# Nanobody design against a DUF2922 domain-containing protein from Vagococcus salmoninarum

Target sequence: MGTYSYKIIAMLTDGQEVSFNLESNEEIEEVTEFYRKQLAEGALSVVGSSECFVFPTDKIINLAIRNINSCRRRWGC

Starting nanobody (numbered sequentially along the chain, not by an antibody scheme): QVQLVESGGGSVQAGGSLRLSCAASGSTSSIYSIGWFRQAPGKEREGVAALRTSDGRTYYADSVKGRFTVSLDNAKNTVYLQMNSLKPEDTALYYCAAEAWIRISRGPSDEIDYWGQGTQVTVSA

Predicted structure:
């Protein structure tokens, strides 16, 4: 459980979209640096409670990091 | 996979109360948020109330704020919707719905990953 809630959204070259939620004590700058380093190492890893997905960097068009702490009325922001 | 089963719907006069239940089973640790949508005949489905599982933060549609309360019993993996001061315009099919922590999709993005079959609420004048 963290201080910040983020939604991470990766657009893939095949038209799929991967989105996942992250709860973190780190501010957006540190979260951004973490993912930049992952992508520089060659892949994005998404780790769930019972599954893990790995996407090679060259299959990712972009990655967005959105702080969702201020979401008001939208369910699932 | 997650299964959602609603109960508690029925008919009530305006001003009355109902409590809906949604029992979640399966991979319930994968649920990021859970709550309720509704759809009246001829209208678009709308979000009613939801709860974020990580911190318990709640969300309510303006039309139900102050009248409806969403809550979660973690021990039973059950989310509730307490509906007070019911009005005829609350008449709808009510769906339990849940968003997963991780979503992979192709085509139109729907932020809800799991749906129940729905339970009818009818409020007569």
């Amino acid at each position: 459980m963290g201080t910040y809630s983020y939604k991470i959204i990766a657009m893939l070259t095949d038209g799929q979209e991967v989105s996942f939620n992250l709860e973190s004590n780190e501010e957006i700058e540190e979260v951004t640096e973490f993912y930049r380093k992952q992508l520089a190492e060659g892949a994005l890893s998404v780790v769930g409670s019972s599954e893990c997905f790995v996407f090679p960097t060259d299959k990712i068009i972009n990655l967005a990091i959105r702080n969702i702490n201020s979401c008001r009325r939208r369910w699932g922001c | 996979q997650v299964q959602l089963v609603e109960s508690g719907g029925g008919s009530v006069q305006a001003g009355g109360s109902l409590r809906l239940s949604c029992a979640a089973s399966g991979s319930t640790s994968s649920i990021y948020s859970i709550g309720w949508f509704r759809q009246a005949p001829g209208k678009e489905r709308e979000g009613v109330a939801a709860l974020r599982t990580s911190d318990g933060r709640t969300y309510y549609a303006d039309s139900v704020k102050g009248r409806f309360t969403v809550s979660l019993d973690n021990a039973k993996n059950t989310v509730y919707l307490q509906m007070n001061s019911l009005k005829p315009e609350d008449t709808a099919l009510y769906y339990c719905a849940a968003e997963a922590w991780i979503r992979i999709s192709r085509g139109p993005s729907d932020e809800i990953d799991y749906w129940g079959q729905g339970t009818q609420v009818t409020v007569s004048a």

Nothing here has been tested in an assay, and all structures and effects on binding are model predictions.

## Trial 1: position 104

The nanobody's CDR3 changes from I to A at position 104, where the isoleucine rests against the target's V18 and F53. The variant is predicted to bind worse than the starting design, which remains the incumbent.

The model can no longer place the nanobody with confidence. Alanine is probably too short to cover these two hydrophobic strand residues.

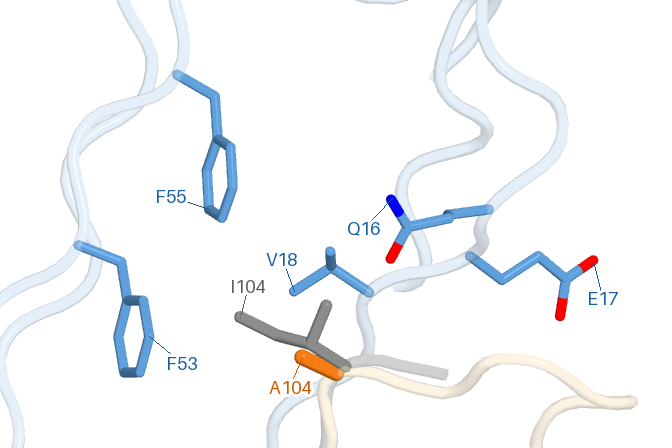
I to A at position 104 near the target's V18 and F53, with the old side chain in gray, the new one in orange and target residues in blue. In every panel, a dashed line is a polar contact in that particular model; the description keeps to bonds found in a majority of the models.

## Trial 2: positions 104 and 105

CDR3 takes two substitutions, I to V at position 104 and S to N at position 105. I104 contacts the target's V18 and F53, while S105 pairs backbone to backbone with its E17. The combination is inferior by the score and is dropped.

Both new residues keep those contacts, but the nanobody's Y59 leaves the target's W75, and its W101 loses one hydrogen bond to the target's N21. Valine may fill the hydrophobic patch less fully, though its effect cannot be separated from the asparagine's.

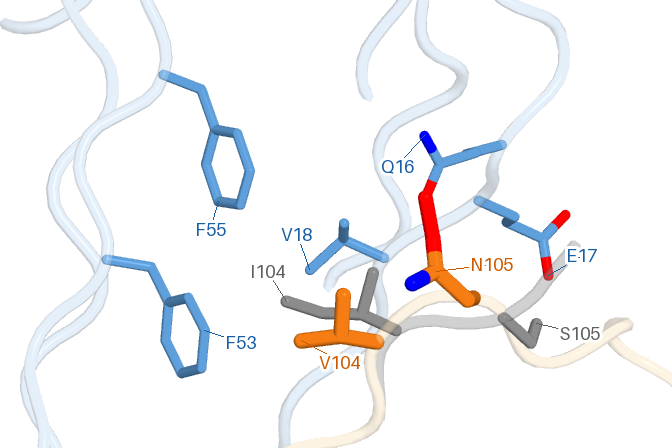
I to V at position 104 and S to N at position 105, with the target's E17, V18 and F53.

## Trial 3: positions 101 and 104

W to L at position 101 accompanies I to V at position 104. The tryptophan lies against the target's N21 and E23 and hydrogen-bonds to N21 through its backbone; the isoleucine covers V18 and F53. The pair is predicted to diminish binding sharply, so the incumbent stays.

No reliable binding arrangement emerges. Shrinking two CDR3 side chains at once plausibly removes too much contact surface.

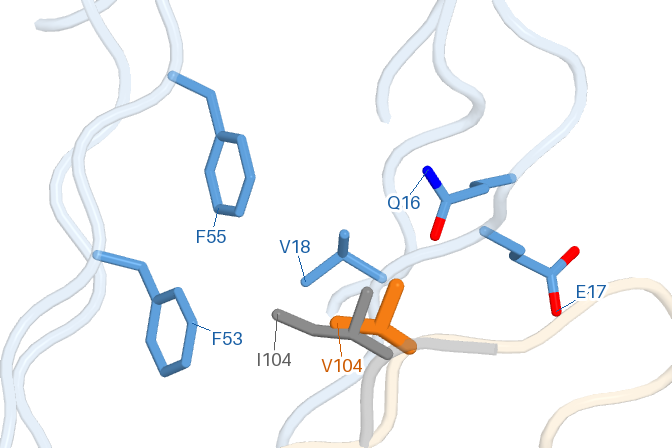
I to V at position 104, with the target's V18, F53 and F55.

## Trial 4: positions 33 and 101

This trial combines S to R at position 33, in CDR1, with W to F at position 101. S33 hydrogen-bonds to the target's W75, and W101 sits against its N21 and E23. The model predicts worse binding, and neither substitution is kept.

R33 leans on W75 without the hydrogen bond. F101 retains the backbone bonds to N21 but loses the side-chain packing. The smaller ring may be responsible, as may an arginine placed near the target's positively charged R72.

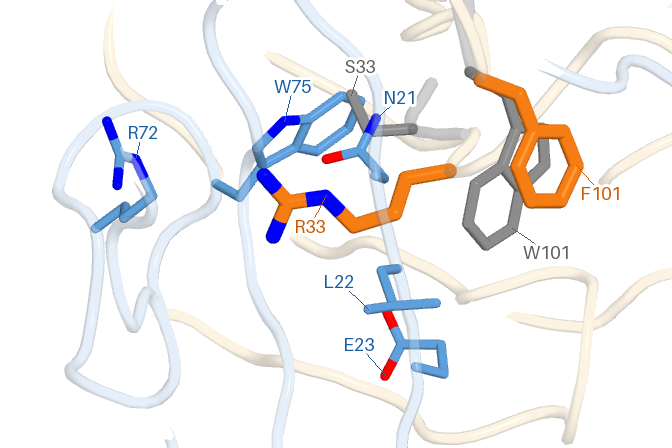
W to F at position 101 and S to R at position 33, with the target's N21, E23, R72 and W75.

## Trial 5: positions 32 and 97

The substitutions are Y to E at position 32, in CDR1, and A to V at position 97, at the base of CDR3. Y32 touches the target's N21, and A97 its W75. Together they are predicted to be very damaging and are discarded.

The modelled complex becomes uncertain. Glutamate replaces an aromatic ring with a negative charge near the target's E23, and valine may crowd W75. Either could account for the loss.

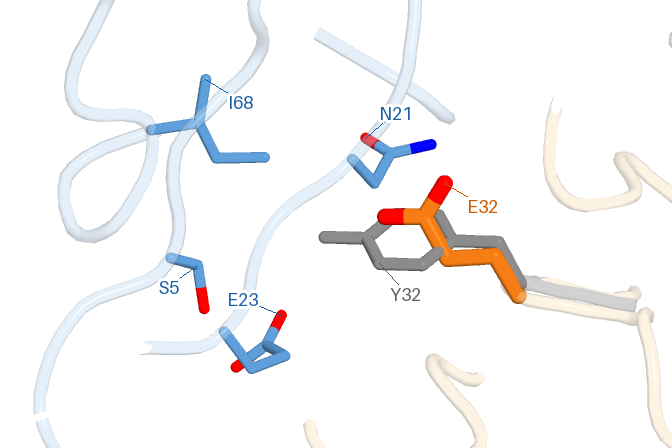
Y to E at position 32, with the variant laid onto the earlier design's pose beside the target's S5, N21 and E23.

## Trial 6: positions 102 and 103

CDR3 receives I to L at position 102 and R to G at position 103. I102 nestles among the target's F20, V46 and F53, and R103 pairs with the backbone of its S19. This variant is inferior by the score, leaving the incumbent in place.

L102 reaches only F53, while G103 keeps the backbone pairing. The nanobody's E99, G107 and E111 gain contacts with the target's N21, G15 and K7, respectively, evidently without compensating. A flexible glycine may loosen the strand and unseat its hydrophobic neighbour.

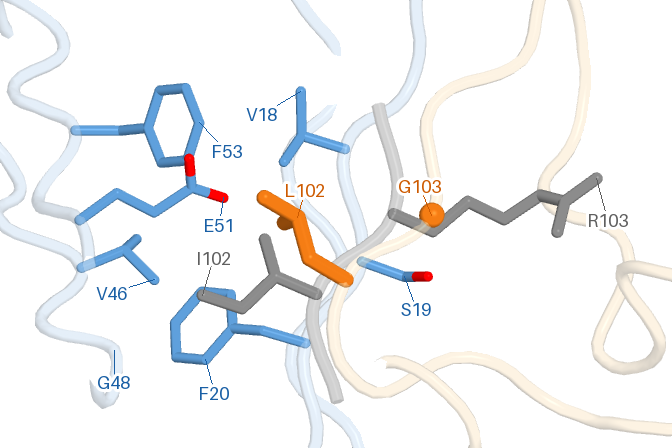
I to L at position 102 and R to G at position 103, with the target's S19, F20, V46 and F53.

## Trial 7: positions 33 and 100

S to I at position 33 comes with A to G at position 100, in CDR3. The serine hydrogen-bonds to the target's W75, and the alanine only grazes its N21. The pair is predicted to boost binding, and the variant becomes the incumbent.

I33 packs against the target's R72 and W75, and the backbone of G100 bonds to N21. The nanobody's F37 and I112 now reach the target's R74, and its E99 bonds to W75, although Y59 loses touch with that tryptophan. Isoleucine probably gives the indole ring a better nonpolar wall, and glycine may let the backbone settle closer, but the credit cannot be divided.

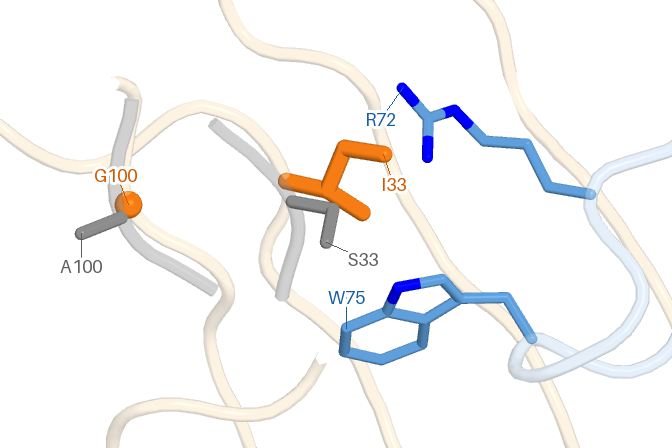
S to I at position 33 and A to G at position 100, with the target's R72 and W75.

## Trial 8: positions 57 and 99

Next come R to A at position 57, in CDR2, and E to S at position 99, in CDR3. R57 has no consistent target contact in the incumbent, whereas E99 forms a salt bridge with the target's K7 and both bonds to and lies against its W75. Binding is predicted to be much worse, and the incumbent stands.

The model finds no dependable placement. Losing E99 is the likelier cause, since serine has neither the charge nor the reach to link K7 and W75, but it is not tested alone.

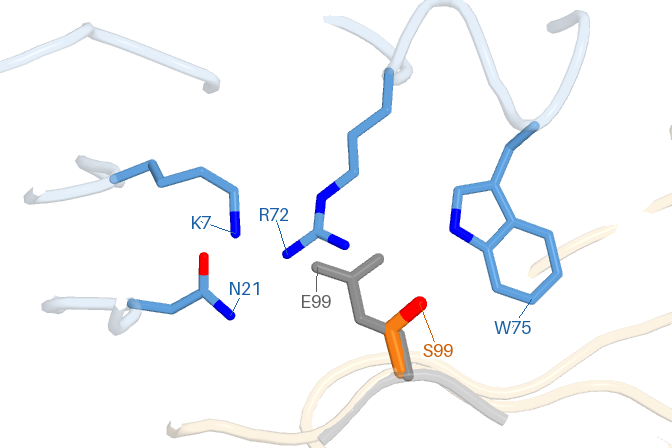
E to S at position 99, with the target's K7, N21, R72 and W75.

## Trial 9: positions 33 and 103

This variant has I to Y at position 33 and R to D at position 103. I33 contacts the target's R72 and W75, and R103 pairs with the backbone of its S19. It is far inferior by the score and goes no further.

Its position on the target is unresolved. Tyrosine may be too bulky beside W75, and aspartate, a poor strand former, may weaken the backbone pairing.

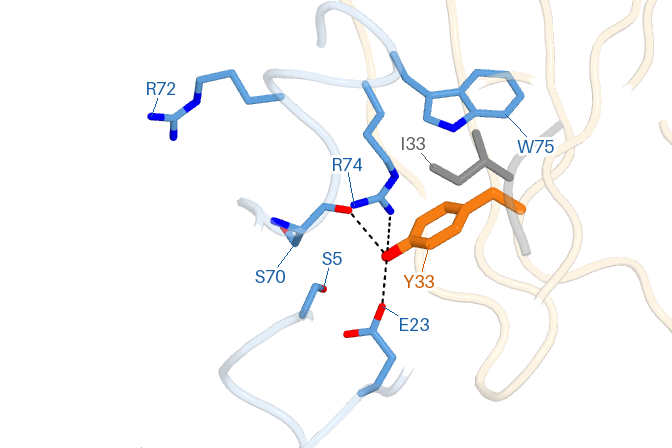
I to Y at position 33, with the target's R72, R74 and W75.

## Trial 10: position 107

The only substitution is G to V at position 107, where CDR3 brushes the target's G15. It is predicted to be advantageous and joins the incumbent.

V107 makes no lasting contact with the target, but the backbone of the nanobody's D110 gains a hydrogen bond to the target's R74. Direct contacts do not explain the gain; valine may restrict the loop to a favorable shape.

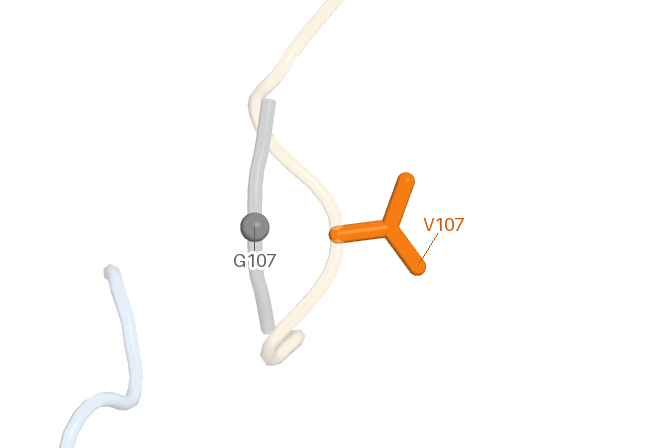
G to V at position 107, with no target residue close enough to be drawn.

## Trial 11: position 52

CDR2 changes from R to W at position 52. The arginine hydrogen-bonds to the target's S5 and forms a salt bridge with its E23. The substitution is predicted to diminish binding and is not retained.

W52 rests on the target's R72 instead. The nanobody's R57 takes over the salt bridge and Y59 regains W75, but its D55 comes close to the like-charged E23. Meanwhile, I33 loses R72, and E99 loses its hydrogen bonds to N21 and W75. The large ring appears to disturb its neighbours while offering E23 no polar partner.

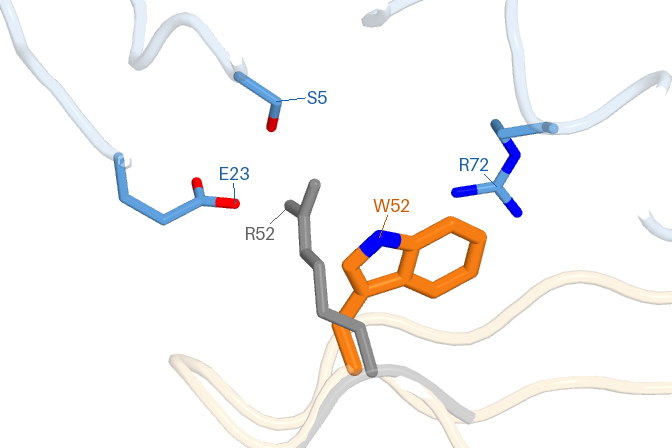
R to W at position 52, with the target's S5, E23 and R72.

## Trial 12: position 101

W to F at position 101 is now tried alone. In the incumbent, the tryptophan pairs with the backbone of the target's N21 and lies across N21 and E23. The variant is predicted to bind much worse, so W101 stays.

F101 keeps the pairing and adds another backbone hydrogen bond to N21, yet loses the packing against both residues. The broad indole ring therefore seems to matter, consistent with trials 3 and 4.

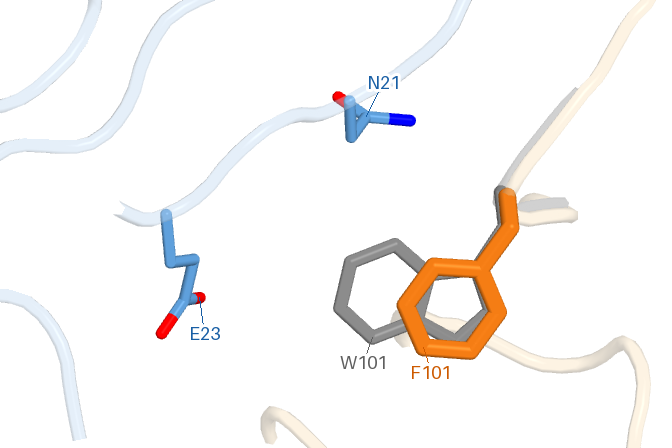
W to F at position 101, with the target's N21 and E23.

## Trial 13: positions 52 and 102

R to N at position 52 is paired with I to L at position 102. R52 engages the target's S5 and E23, and I102 its F20, V46 and F53. The pair is predicted to be tolerated, with essentially no change, and the incumbent is kept.

N52 hydrogen-bonds to E23 while the nanobody's R57 supplies the salt bridge, at the price of like charges approaching: its D55 near E23, and R57 near the target's R72. L102 keeps all three hydrophobic contacts, suggesting that leucine can fit and that the glycine contributed to the loss in trial 6.

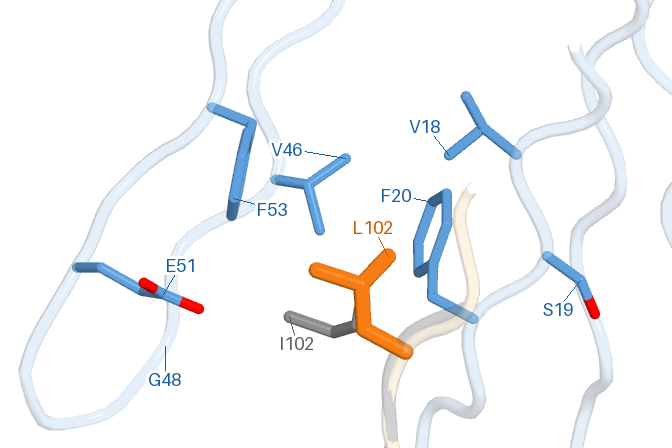
I to L at position 102, with the target's F20, V46 and F53.

## Trial 14: positions 54 and 105

The substitutions are S to I at position 54, in CDR2, and S to E at position 105. S54 lightly contacts the target's E23, and S105 pairs with the backbone of its E17. They are predicted to be severely damaging and are rejected.

I54 presses against E23, and E105 keeps the pairing. Contacts disappear between the nanobody's E99, R106 and E111 and the target's N21, Q16 and R74, respectively. Either substitution could be unfavorable, as one puts a nonpolar group against a carboxylate and the other puts a negative charge beside E17.

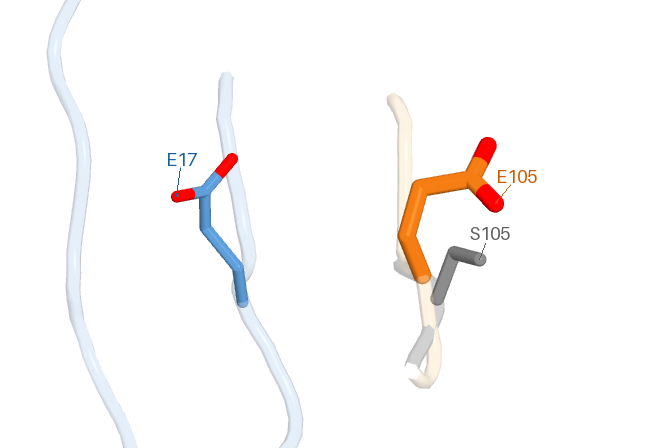
S to E at position 105, with the target's E17.

## Trial 15: positions 32 and 35

CDR1 takes Y to I at position 32 and G to A at position 35. Y32 now lies against the target's N21 and E23 and hydrogen-bonds to E23, while G35 skims its W75. By the score this variant is greatly inferior, and the incumbent holds.

The model cannot settle on a binding arrangement. Isoleucine lacks tyrosine's flat ring and hydroxyl, and the added methyl at 35 may intrude on W75. As in trial 5, the two explanations cannot be separated.

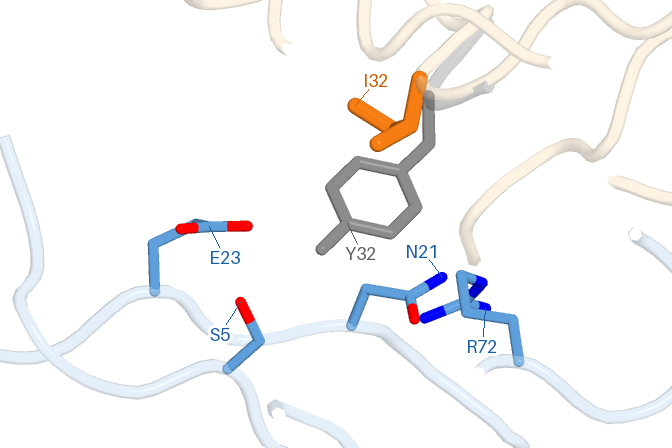
Y to I at position 32, with the variant laid onto the earlier design's pose beside the target's N21, E23 and R72.

## Trial 16: positions 29 and 59

S to E at position 29, in CDR1, is combined with Y to R at position 59, in CDR2. S29 hydrogen-bonds to the target's S49, and Y59 rests against its C77. The variant is predicted to bind better and becomes the incumbent.

E29 only grazes the target's S49 and S50, and R59 its N69 and C77. Both contacts are lighter than before, so they do not explain the improvement.

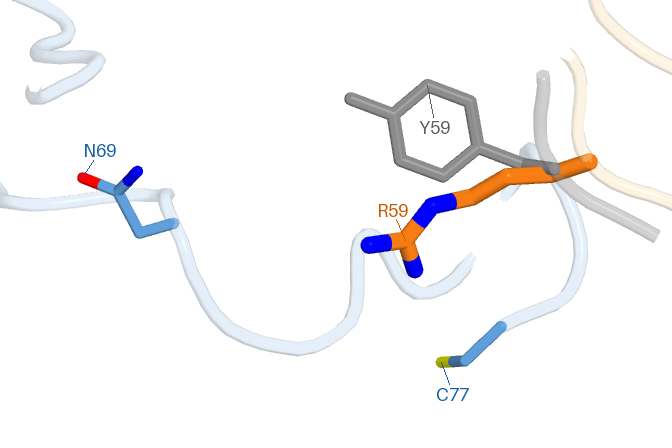
Y to R at position 59, with the target's N69 and C77.

## The final design and what the target favors

The best design is the incumbent from trial 16, which is predicted to bind far better than the start and has a confidently modelled interface. It carries S to E at position 29, S to I at position 33, Y to R at position 59, A to G at position 100 and G to V at position 107.

Final nanobody: QVQLVESGGGSVQAGGSLRLSCAASGSTESIYIIGWFRQAPGKEREGVAALRTSDGRTRYADSVKGRFTVSLDNAKNTVYLQMNSLKPEDTALYYCAAEGWIRISRVPSDEIDYWGQGTQVTVSA

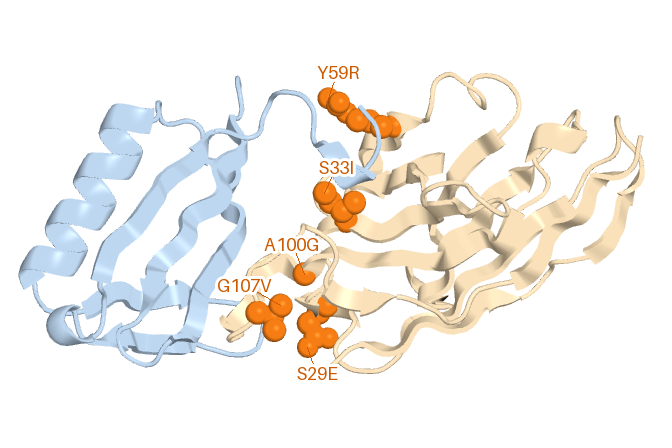
The whole final complex, with the target in pale blue, the nanobody in pale orange and side chains that differ from the start as orange spheres.

The predictions favor a CDR3 that pairs as a strand with the target's E17, S19 and N21, through nanobody positions 105, 103 and 101. Along it, they favor tryptophan at 101, isoleucine or perhaps leucine at 102 for the target's F20, V46 and F53, and isoleucine at 104 for its V18 and F53. Valine at 107 is predicted to help, apparently indirectly.

The other anchor is the target's helical W75, enclosed by the nanobody's I33, F37, A50, A97, E99 and I112. Here the predictions favor a medium-sized hydrophobic residue at 33, tested together with glycine at 100, and an acid at 99 to meet the target's K7 and R72. The nanobody's D110 pairs with the target's R74, while Y32, R52 and S54 provide polar partners for its E23.

The clearest things to avoid, according to the predictions, are smaller side chains at 101 or 104 and tryptophan at 52. Paired substitutions also suggest caution about replacing Y32 or E99, adding bulk at 35 or 97, putting arginine or tyrosine at 33, and placing glycine at 103 or acids at 103 or 105.